# Fitting a nanobody to a Caenorhabditis F-box associated domain

An exposed β-strand offers backbone hydrogen bonds to any partner that can line up beside it, but a specific binder must also suit the surrounding side chains. On this target, an F-box associated domain-containing protein from Caenorhabditis, those side chains mixed hydrophobic and aromatic groups with aspartates and arginines. All structures and binding effects described here were computed, not measured.

Target sequence: MRLDTITLTEQDLIQFLHKWISNEAYHNLETLSIYTEHRINIDLIRQAIEFEEYDPSHPEKRPADYRIDQSYVSSTPITLYLNQDFVEIKRITDGKRAFLALGPFDFDLLVHKD

Starting nanobody: DVQLVESGGGLVQPGGSLRLSCAASGRTISNDAMGWFRQAPGKAREFVVAISSSGRTIDAVSLEGRFTISRDNAKNTVYLQINSLRPEDTAVYYCASVPGTLYGRAFSEGRVDYWGQGTLVTVSS

Folding the sequences together gives this model.
Amino acid sequence: MRLDTITLTEQDLIQFLHKWISNEAYHNLETLSIYTEHRINIDLIRQAIEFEEYDPSHPEKRPADYRIDQSYVSSTPITLYLNQDFVEIKRITDGKRAFLALGPFDFDLLVHKD
Amino acid sequence: DVQLVESGGGLVQPGGSLRLSCAASGRTISNDAMGWFRQAPGKAREFVVAISSSGRTIDAVSLEGRFTISRDNAKNTVYLQINSLRPEDTAVYYCASVPGTLYGRAFSEGRVDYWGQGTLVTVSS
Repeated sequence: MRLDTITLTEQDLIQFLHKWISNEAYHNLETLSIYTEHRINIDLIRQAIEFEEYDPSHPEKRPADYRIDQSYVSSTPITLYLNQDFVEIKRITDGKRAFLALGPFDFDLLVHKD
Repeated sequence: DVQLVESGGGLVQPGGSLRLSCAASGRTISNDAMGWFRQAPGKAREFVVAISSSGRTIDAVSLEGRFTISRDNAKNTVYLQINSLRPEDTAVYYCASVPGTLYGRAFSEGRVDYWGQGTLVTVSS
């Protein structure tokens, strides 16, 4: 499921992440991609969550790409490439992995498929 | 007055590689999502690749990873690297500028604010 929104705050994103990590909400979430018009202070978000940085010496520890098949518009499937900006977070109740990229104007969360 | 000007097209052999450039003028593209579309003879224009303002990339699954986009914001330019060229890659390639996130919906023709004039790539059979 994807959300297109033009405005969210750092606190909104932090609350969202905490609820996913604690398994309190968003149980069936696959992907979230957000564009904002306002610059996001990504350091505040990074300070509010536990994550693992990408380890370039062990690239096999995570997928190199992520396939997005579902769309609300008529379009072909796309591949998203996980670059070095993606960090890993885990849902604490079951260890479900997700990959998170934070930019000053965009935010991506990709819940791992298997 | 915004212009996107593609270059680098031409005739190539199957299995070859080609690098296309798209130089922008009239606006700074560093905060834009940029992408490439193509249109083969007799077909609709189709999505190839896109890159977000932060450098994250997507491509069409059908292209099997043979197409790589990059950007050089200092030169106000985006590039398309095409590898392992096949005759079906023969098309006019268009540079496109779109606002917004790469992932809110598939990168689609209806969201493009600015188009280039196109550059022809011909892959011999």

Residues are numbered sequentially along each chain, not by an antibody scheme, and belong to the binder unless marked as the target's. In the starting model, CDR2 residues Thr57 and Asp59 and framework Val61 paired backbones with target Tyr81, Thr79 and Pro77, respectively. Ser54 and Arg56 reached the target's aspartates, while CDR3 contributed Thr101 and Tyr103. Each variant was compared with its parent, the best design up to that point.

1. With Tyr103 swapped to Trp in CDR3, the nanobody was predicted to bind about as strongly as before. The tyrosine had rested against target Leu80 and Asp108, whereas the indole only grazed target Ser33 and Asp108. A larger ring apparently offered nothing extra, and the parent was kept.

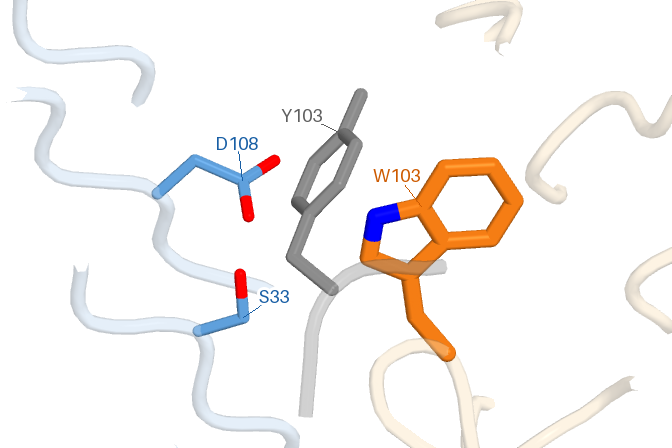
Tyr103 to Trp near target Ser33 and Asp108, with the old side chain gray, the new one orange and target residues blue. Dashes in these pictures mark polar contacts in a single prediction; some don't hold up in repeat predictions, and the text doesn't count them.

2. For this binder, Gly110 to Asp in CDR3 helped predicted binding. Neither residue made lasting contact with the target, so the contacts did not explain the gain. Replacing a flexible glycine may have steadied the loop. This variant became the parent.

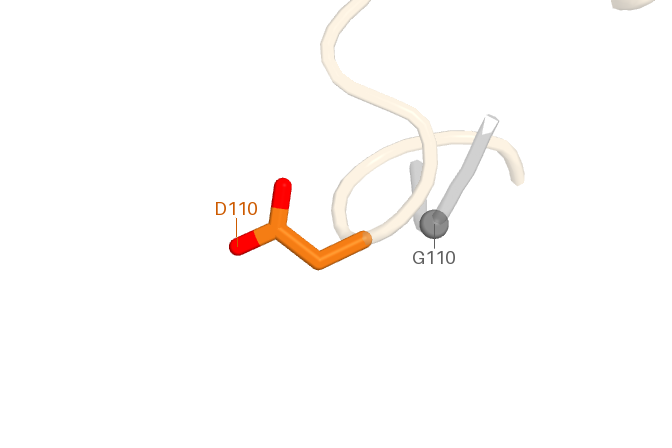
Gly110 to Asp, with no target residue close enough to draw.

3. As for Pro99 to Leu, the variant was expected to bind far more loosely. This CDR3 position stayed clear of the target in both forms. Proline restricts backbone rotation, so its loss may have disturbed the shape of the loop. The swap was discarded.

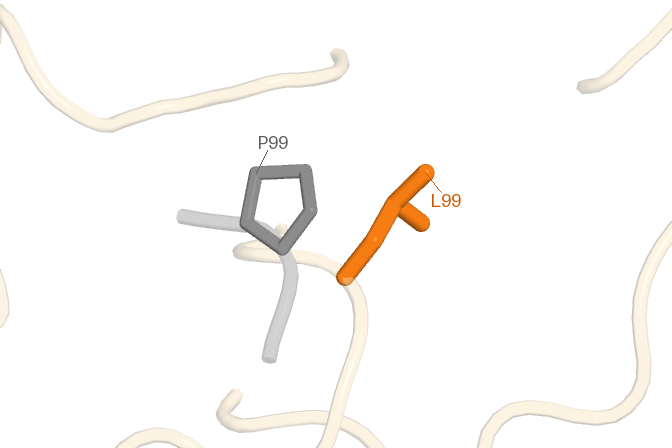
Pro99 to Leu, with no target residue within drawing range.

4. With Gly104 to Tyr and Arg111 to Tyr in CDR3, modelled binding was about as strong as the parent's. Tyr104 gained a hydrogen bond to target Asp108. Tyr111 lay against target Val73, replacing a positive charge that had sat near target Arg2, while Val61 lost contact with target Thr79. These seemingly useful changes brought no net gain, and the parent stayed.

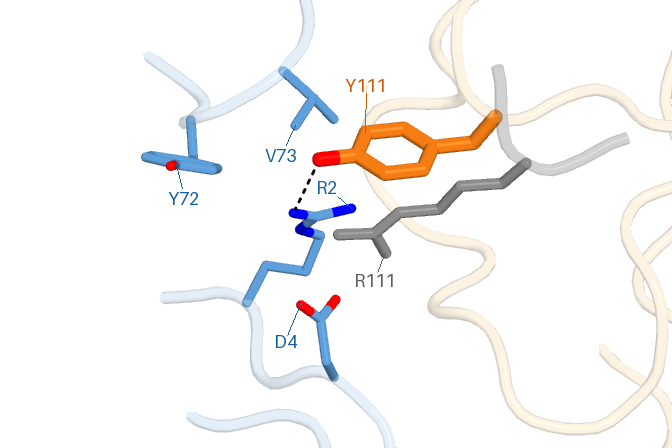
Arg111 to Tyr beside target Arg2, Asp4, Tyr72 and Val73.

5. Together, Asn31 to Gly in CDR1 and Arg56 to Asn in CDR2 hindered predicted binding. Position 31 had no stable contact either way. Arg56 had lain across target Phe86 and Ala101 and formed salt bridges with target Asp106 and Asp108; the shorter, neutral asparagine bonded instead to target Asn83 and the backbone of target Tyr81. The nanobody moved, Ser54 traded target Asp106 for Asp85, and Thr57 lost its backbone pairing. The missing arginine was the likelier cause, though not isolated here. Neither swap was kept.

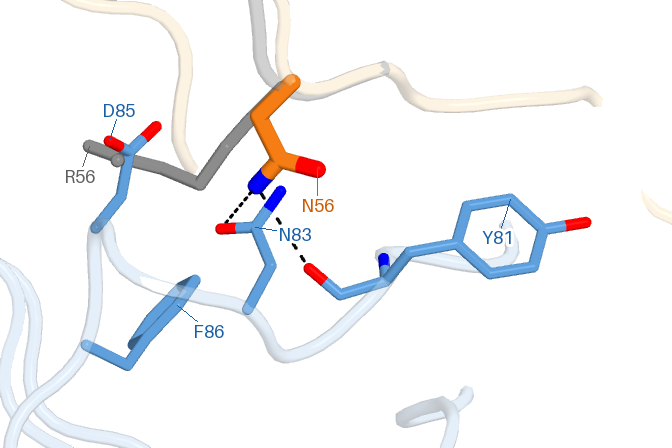
Arg56 to Asn among target Tyr81, Asn83, Asp85 and Phe86.

6. As for Arg56 to Ser with Gly100 to Ser in CDR3, the variant was expected to bind more loosely. Ser56 hydrogen-bonded to target Asp85, but the salt bridges vanished, as did the bond from Ser54 to target Asp106 and a contact between Arg105 and target Ile68. Position 100 merely brushed target Asp106 instead of Tyr35. A small hydroxyl seemed a poor substitute for a long cation, and the pair was dropped.

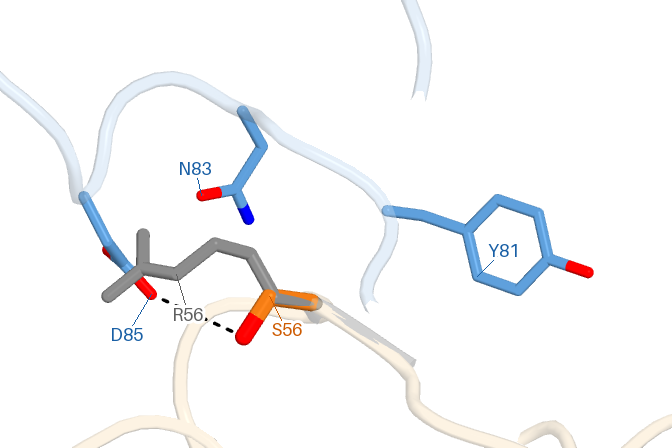
Arg56 to Ser near target Tyr81, Asn83 and Asp85.

7. With Asp59 to Gln and Thr101 to Val, the nanobody was predicted to bind much less strongly. Gln59 preserved the backbone pairing with target Thr79 and both the hydrogen bond and packing with target Tyr81. Val101 drew back from target Tyr35, and Arg105 left target Ile68. Such modest changes hardly explained so large a loss, and the parent remained.

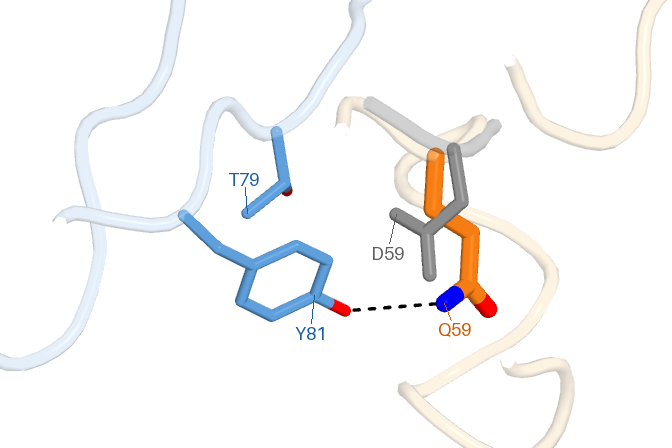
Asp59 to Gln alongside target Thr79 and Tyr81.

8. Combining Pro99 to Glu with Arg111 to Tyr greatly hindered computed binding. Glu99, like the proline, stayed off the target. Tyr111 removed the like-charge pairing with target Arg2 and hydrogen-bonded to target Tyr72, while Arg105 again left target Ile68. Since Tyr111 had been tolerated in variant 4 and Leu99 had been costly alone, suspicion fell on losing the proline. Both swaps were discarded.

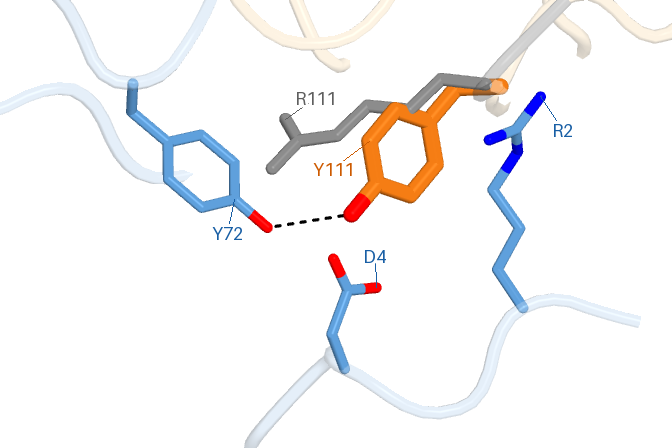
Arg111 to Tyr near target Arg2, Asp4 and Tyr72.

9. As for Gly104 to Pro, modelled binding was looser than the parent's. Neither residue engaged the target, yet Ser54, in another loop, lost its bond to target Asp106. Proline may have forced an unsuitable bend on CDR3 here. It was not retained.

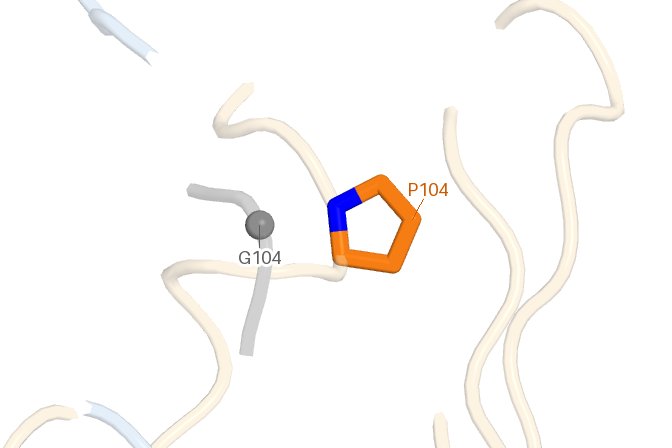
Gly104 to Pro, with no target residue near enough to show.

10. With Asp59 to Gln and Tyr103 to Pro, the nanobody was expected to bind far less strongly. Gln59 again kept the aspartate's contacts. Tyr103 had leaned on target Arg2 in this parent, whereas Pro103 met target Tyr35, and Ile58 gained contact with target Val73. Both Gln59 variants had now fared badly, hinting that the aspartate's charge or shorter reach mattered, although each carried a second swap. The parent was unchanged.

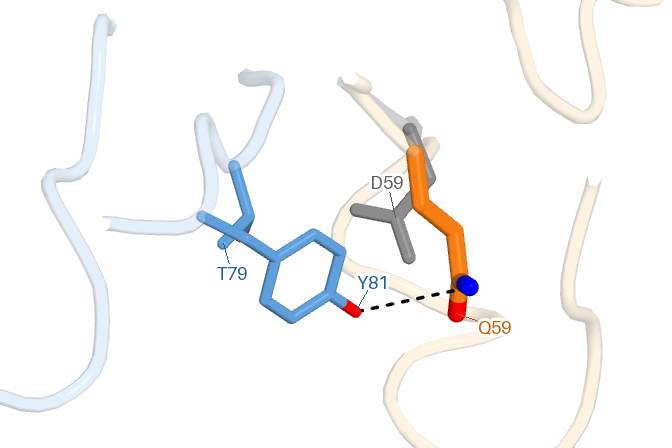
Asp59 to Gln next to target Thr79 and Tyr81.

11. For this binder, Phe107 to Thr in CDR3 helped predicted binding. The phenylalanine had found no regular partner, but threonine settled against target Ser74. The nanobody repositioned, giving up the contacts of Val61 with target Thr79 and Arg105 with target Ile68. A small polar residue plausibly suited this serine-containing target loop better than a bulky ring. The variant became the parent.

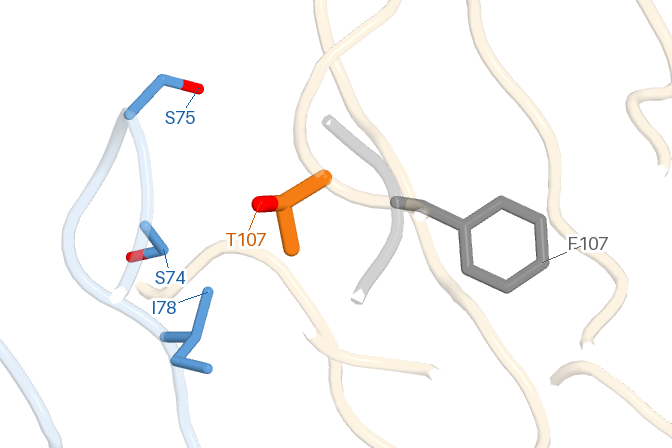
Phe107 to Thr beside target Ser74, Ser75 and Ile78.

12. As for Ser54 to Val in CDR2, the variant was predicted to bind much more loosely. The serine had hydrogen-bonded to target Asp106; valine, lacking a hydroxyl, only skimmed target Asp85 and Asp106. Thr107 also lost touch with target Ser74. A hydrogen-bond donor appeared important beside this carboxylate, and Ser54 was kept.

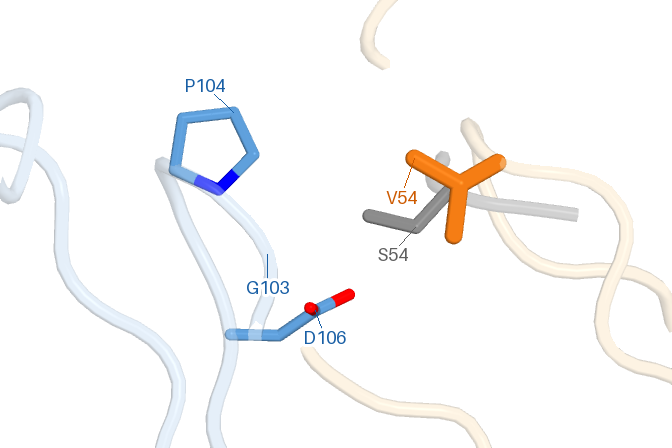
Ser54 to Val near target Gly103, Pro104 and Asp106.

13. With Leu102 to Asn in CDR3, computed binding was about as strong as before. Contact moved from target Ser33 to Tyr35, and framework Phe47 parted from target Ile78. The position seemed to accept polar and nonpolar side chains alike, and the parent stayed.

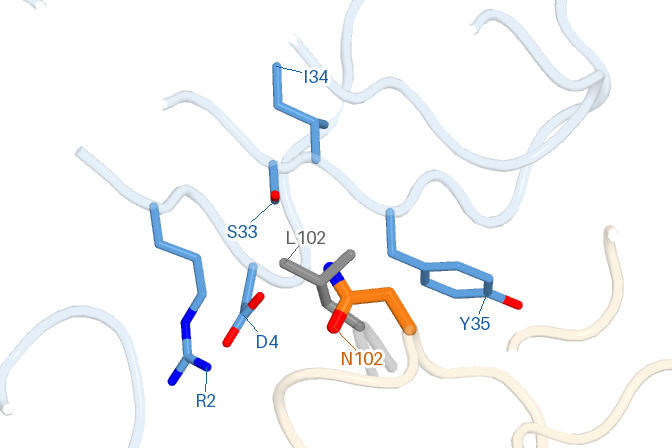
Leu102 to Asn among target Arg2, Asp4, Ser33, Ile34 and Tyr35.

14. On its own, Thr101 to Val was roughly neutral for predicted binding. The threonine had only brushed target Asp4 and Tyr35, while valine rested against target Arg2 and Ser33. Ser52 gained a hydrogen bond to target Asp106, and Thr107 exchanged packing for a hydrogen bond with target Ser74. The swap was not adopted, but it pointed further toward Gln59 as the trouble in variant 7, albeit from a different parent.

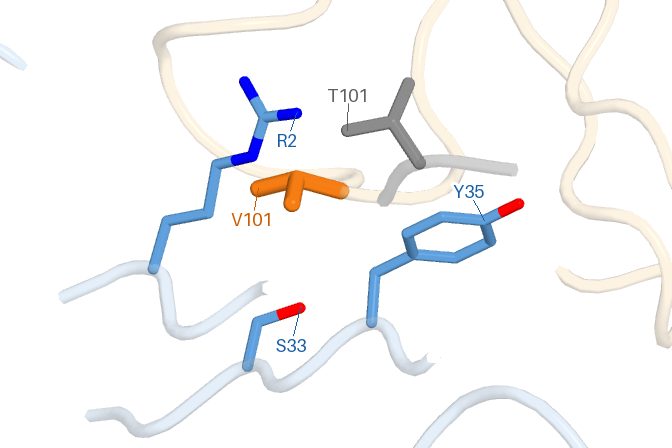
Thr101 to Val beside target Arg2, Ser33 and Tyr35.

15. As for Arg56 to Ser alone, the variant was expected to bind far more loosely. Ser56 bonded to target Asn83 and Asp85, abandoning the arginine's salt bridges and its contact with target Phe86 and Ala101. The nanobody slid, Ser52 and Ser54 bonded to target Asp85, and the bonds from Ser54 to target Asp106 and Tyr103 to target Asp108 broke. This isolated the value of Arg56, whose charge and length probably held the interface in register. The parent was kept.

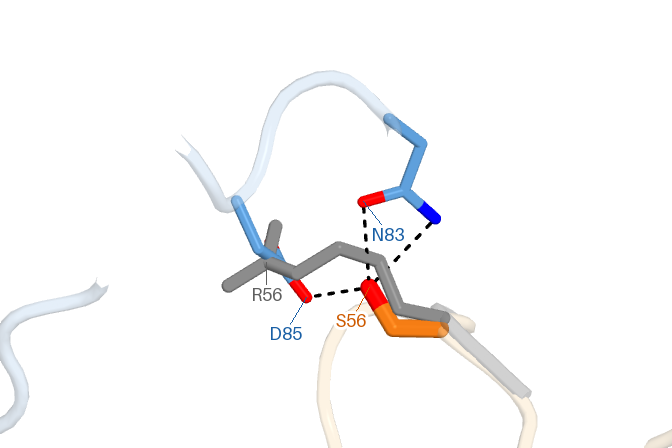
Arg56 to Ser near target Asn83 and Asp85.

16. With Thr101 to Ser and Gly104 to Leu, the nanobody was predicted to bind more strongly. Ser101 remained at the fringe of target Asp4 and Tyr35, while Leu104 lay against target Arg2, which glycine had only grazed. Ser52 bonded to target Asp106, Arg56 added a bond to that residue's backbone, and Thr107 reached target Ile78. Leucine may have covered the nonpolar stem of the target arginine, but neither swap was tested alone. Both passed into the new parent.

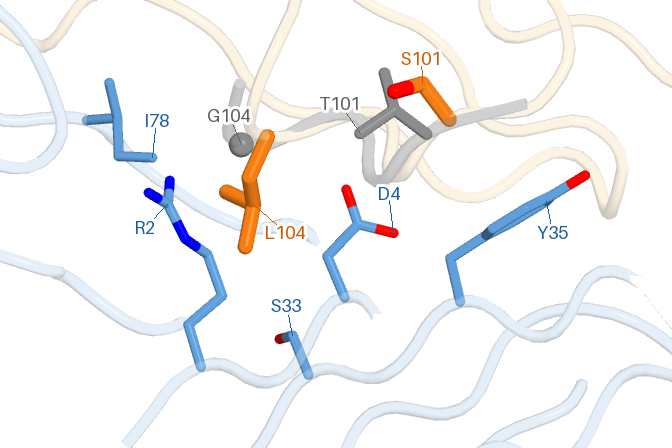
Gly104 to Leu and Thr101 to Ser among target Arg2, Asp4, Ser33, Tyr35 and Ile78.

17. For this binder, Arg105 to Ile in CDR3 severely hindered modelled binding. In this parent the arginine had lain against target Asp4 in a salt bridge; isoleucine found no partner. The nanobody reoriented, Ser52 and Ser54 both released target Asp106, and Arg56 left target Phe86. New contacts, including Phe47 with target Leu80, did not compensate. The salt bridge appeared to be a second anchor, and Arg105 stayed.

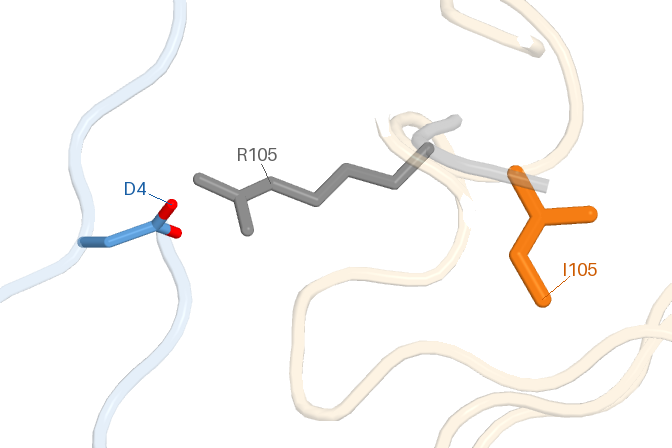
Arg105 to Ile near target Asp4.

18. As for Gly55 to Asn with Arg56 to Asn in CDR2, predicted binding was far looser. Position 55 lost its faint contact with target Asn83, and Asn56 again turned to target Tyr81 and Asn83, forfeiting the salt bridges. The nanobody shifted, and Ser52 and Ser54 lost target Asp106. This matched the other Arg56 replacements, although Asn55 may have added to the cost. The pair was discarded.

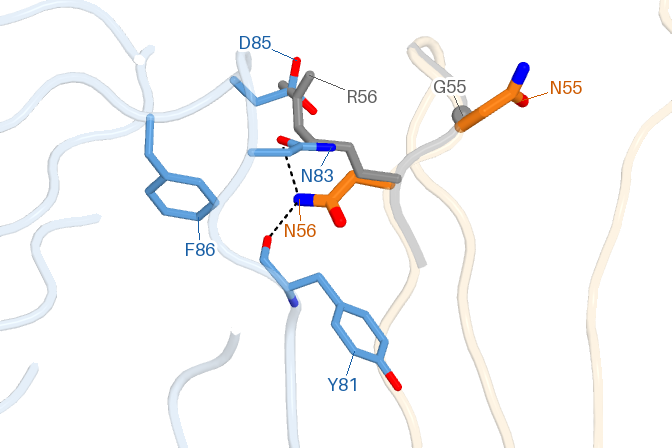
Gly55 to Asn and Arg56 to Asn among target Tyr81, Asn83, Asp85 and Phe86.

The best design overall was variant 16, carrying Thr101 to Ser, Gly104 to Leu, Phe107 to Thr and Gly110 to Asp, all in CDR3. It was predicted to bind far better than the starting nanobody, with a confidently modelled interface.

Final nanobody: DVQLVESGGGLVQPGGSLRLSCAASGRTISNDAMGWFRQAPGKAREFVVAISSSGRTIDAVSLEGRFTISRDNAKNTVYLQINSLRPEDTAVYYCASVPGSLYLRATSEDRVDYWGQGTLVTVSS

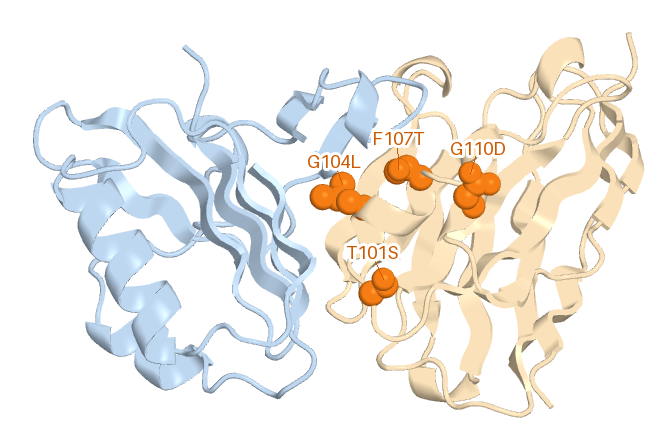
The final complex, with the target pale blue, the binder pale orange and the side chains that differ from the start as orange spheres.

On this target, the predictions favored a binder that paired residues 57, 59 and 61 with the exposed strand, laid Ile58 against target Ile78 through Leu80, and supplied two arginines: Arg56 for target Asp106 and Asp108, and Arg105 for target Asp4. Small hydroxyl side chains suited positions 52 and 54, beside target Asp106, and position 107, near target Val73 and Ile78. Leu104 against target Arg2, paired with Ser101, was also favored, while positions 101 to 103 tolerated some variety. Away from the contact surface, the models preferred Pro99 and Asp110. They argued against replacing either arginine with a short neutral residue, putting valine at 54 or proline at 104 and, less certainly, exchanging Asp59 for glutamine.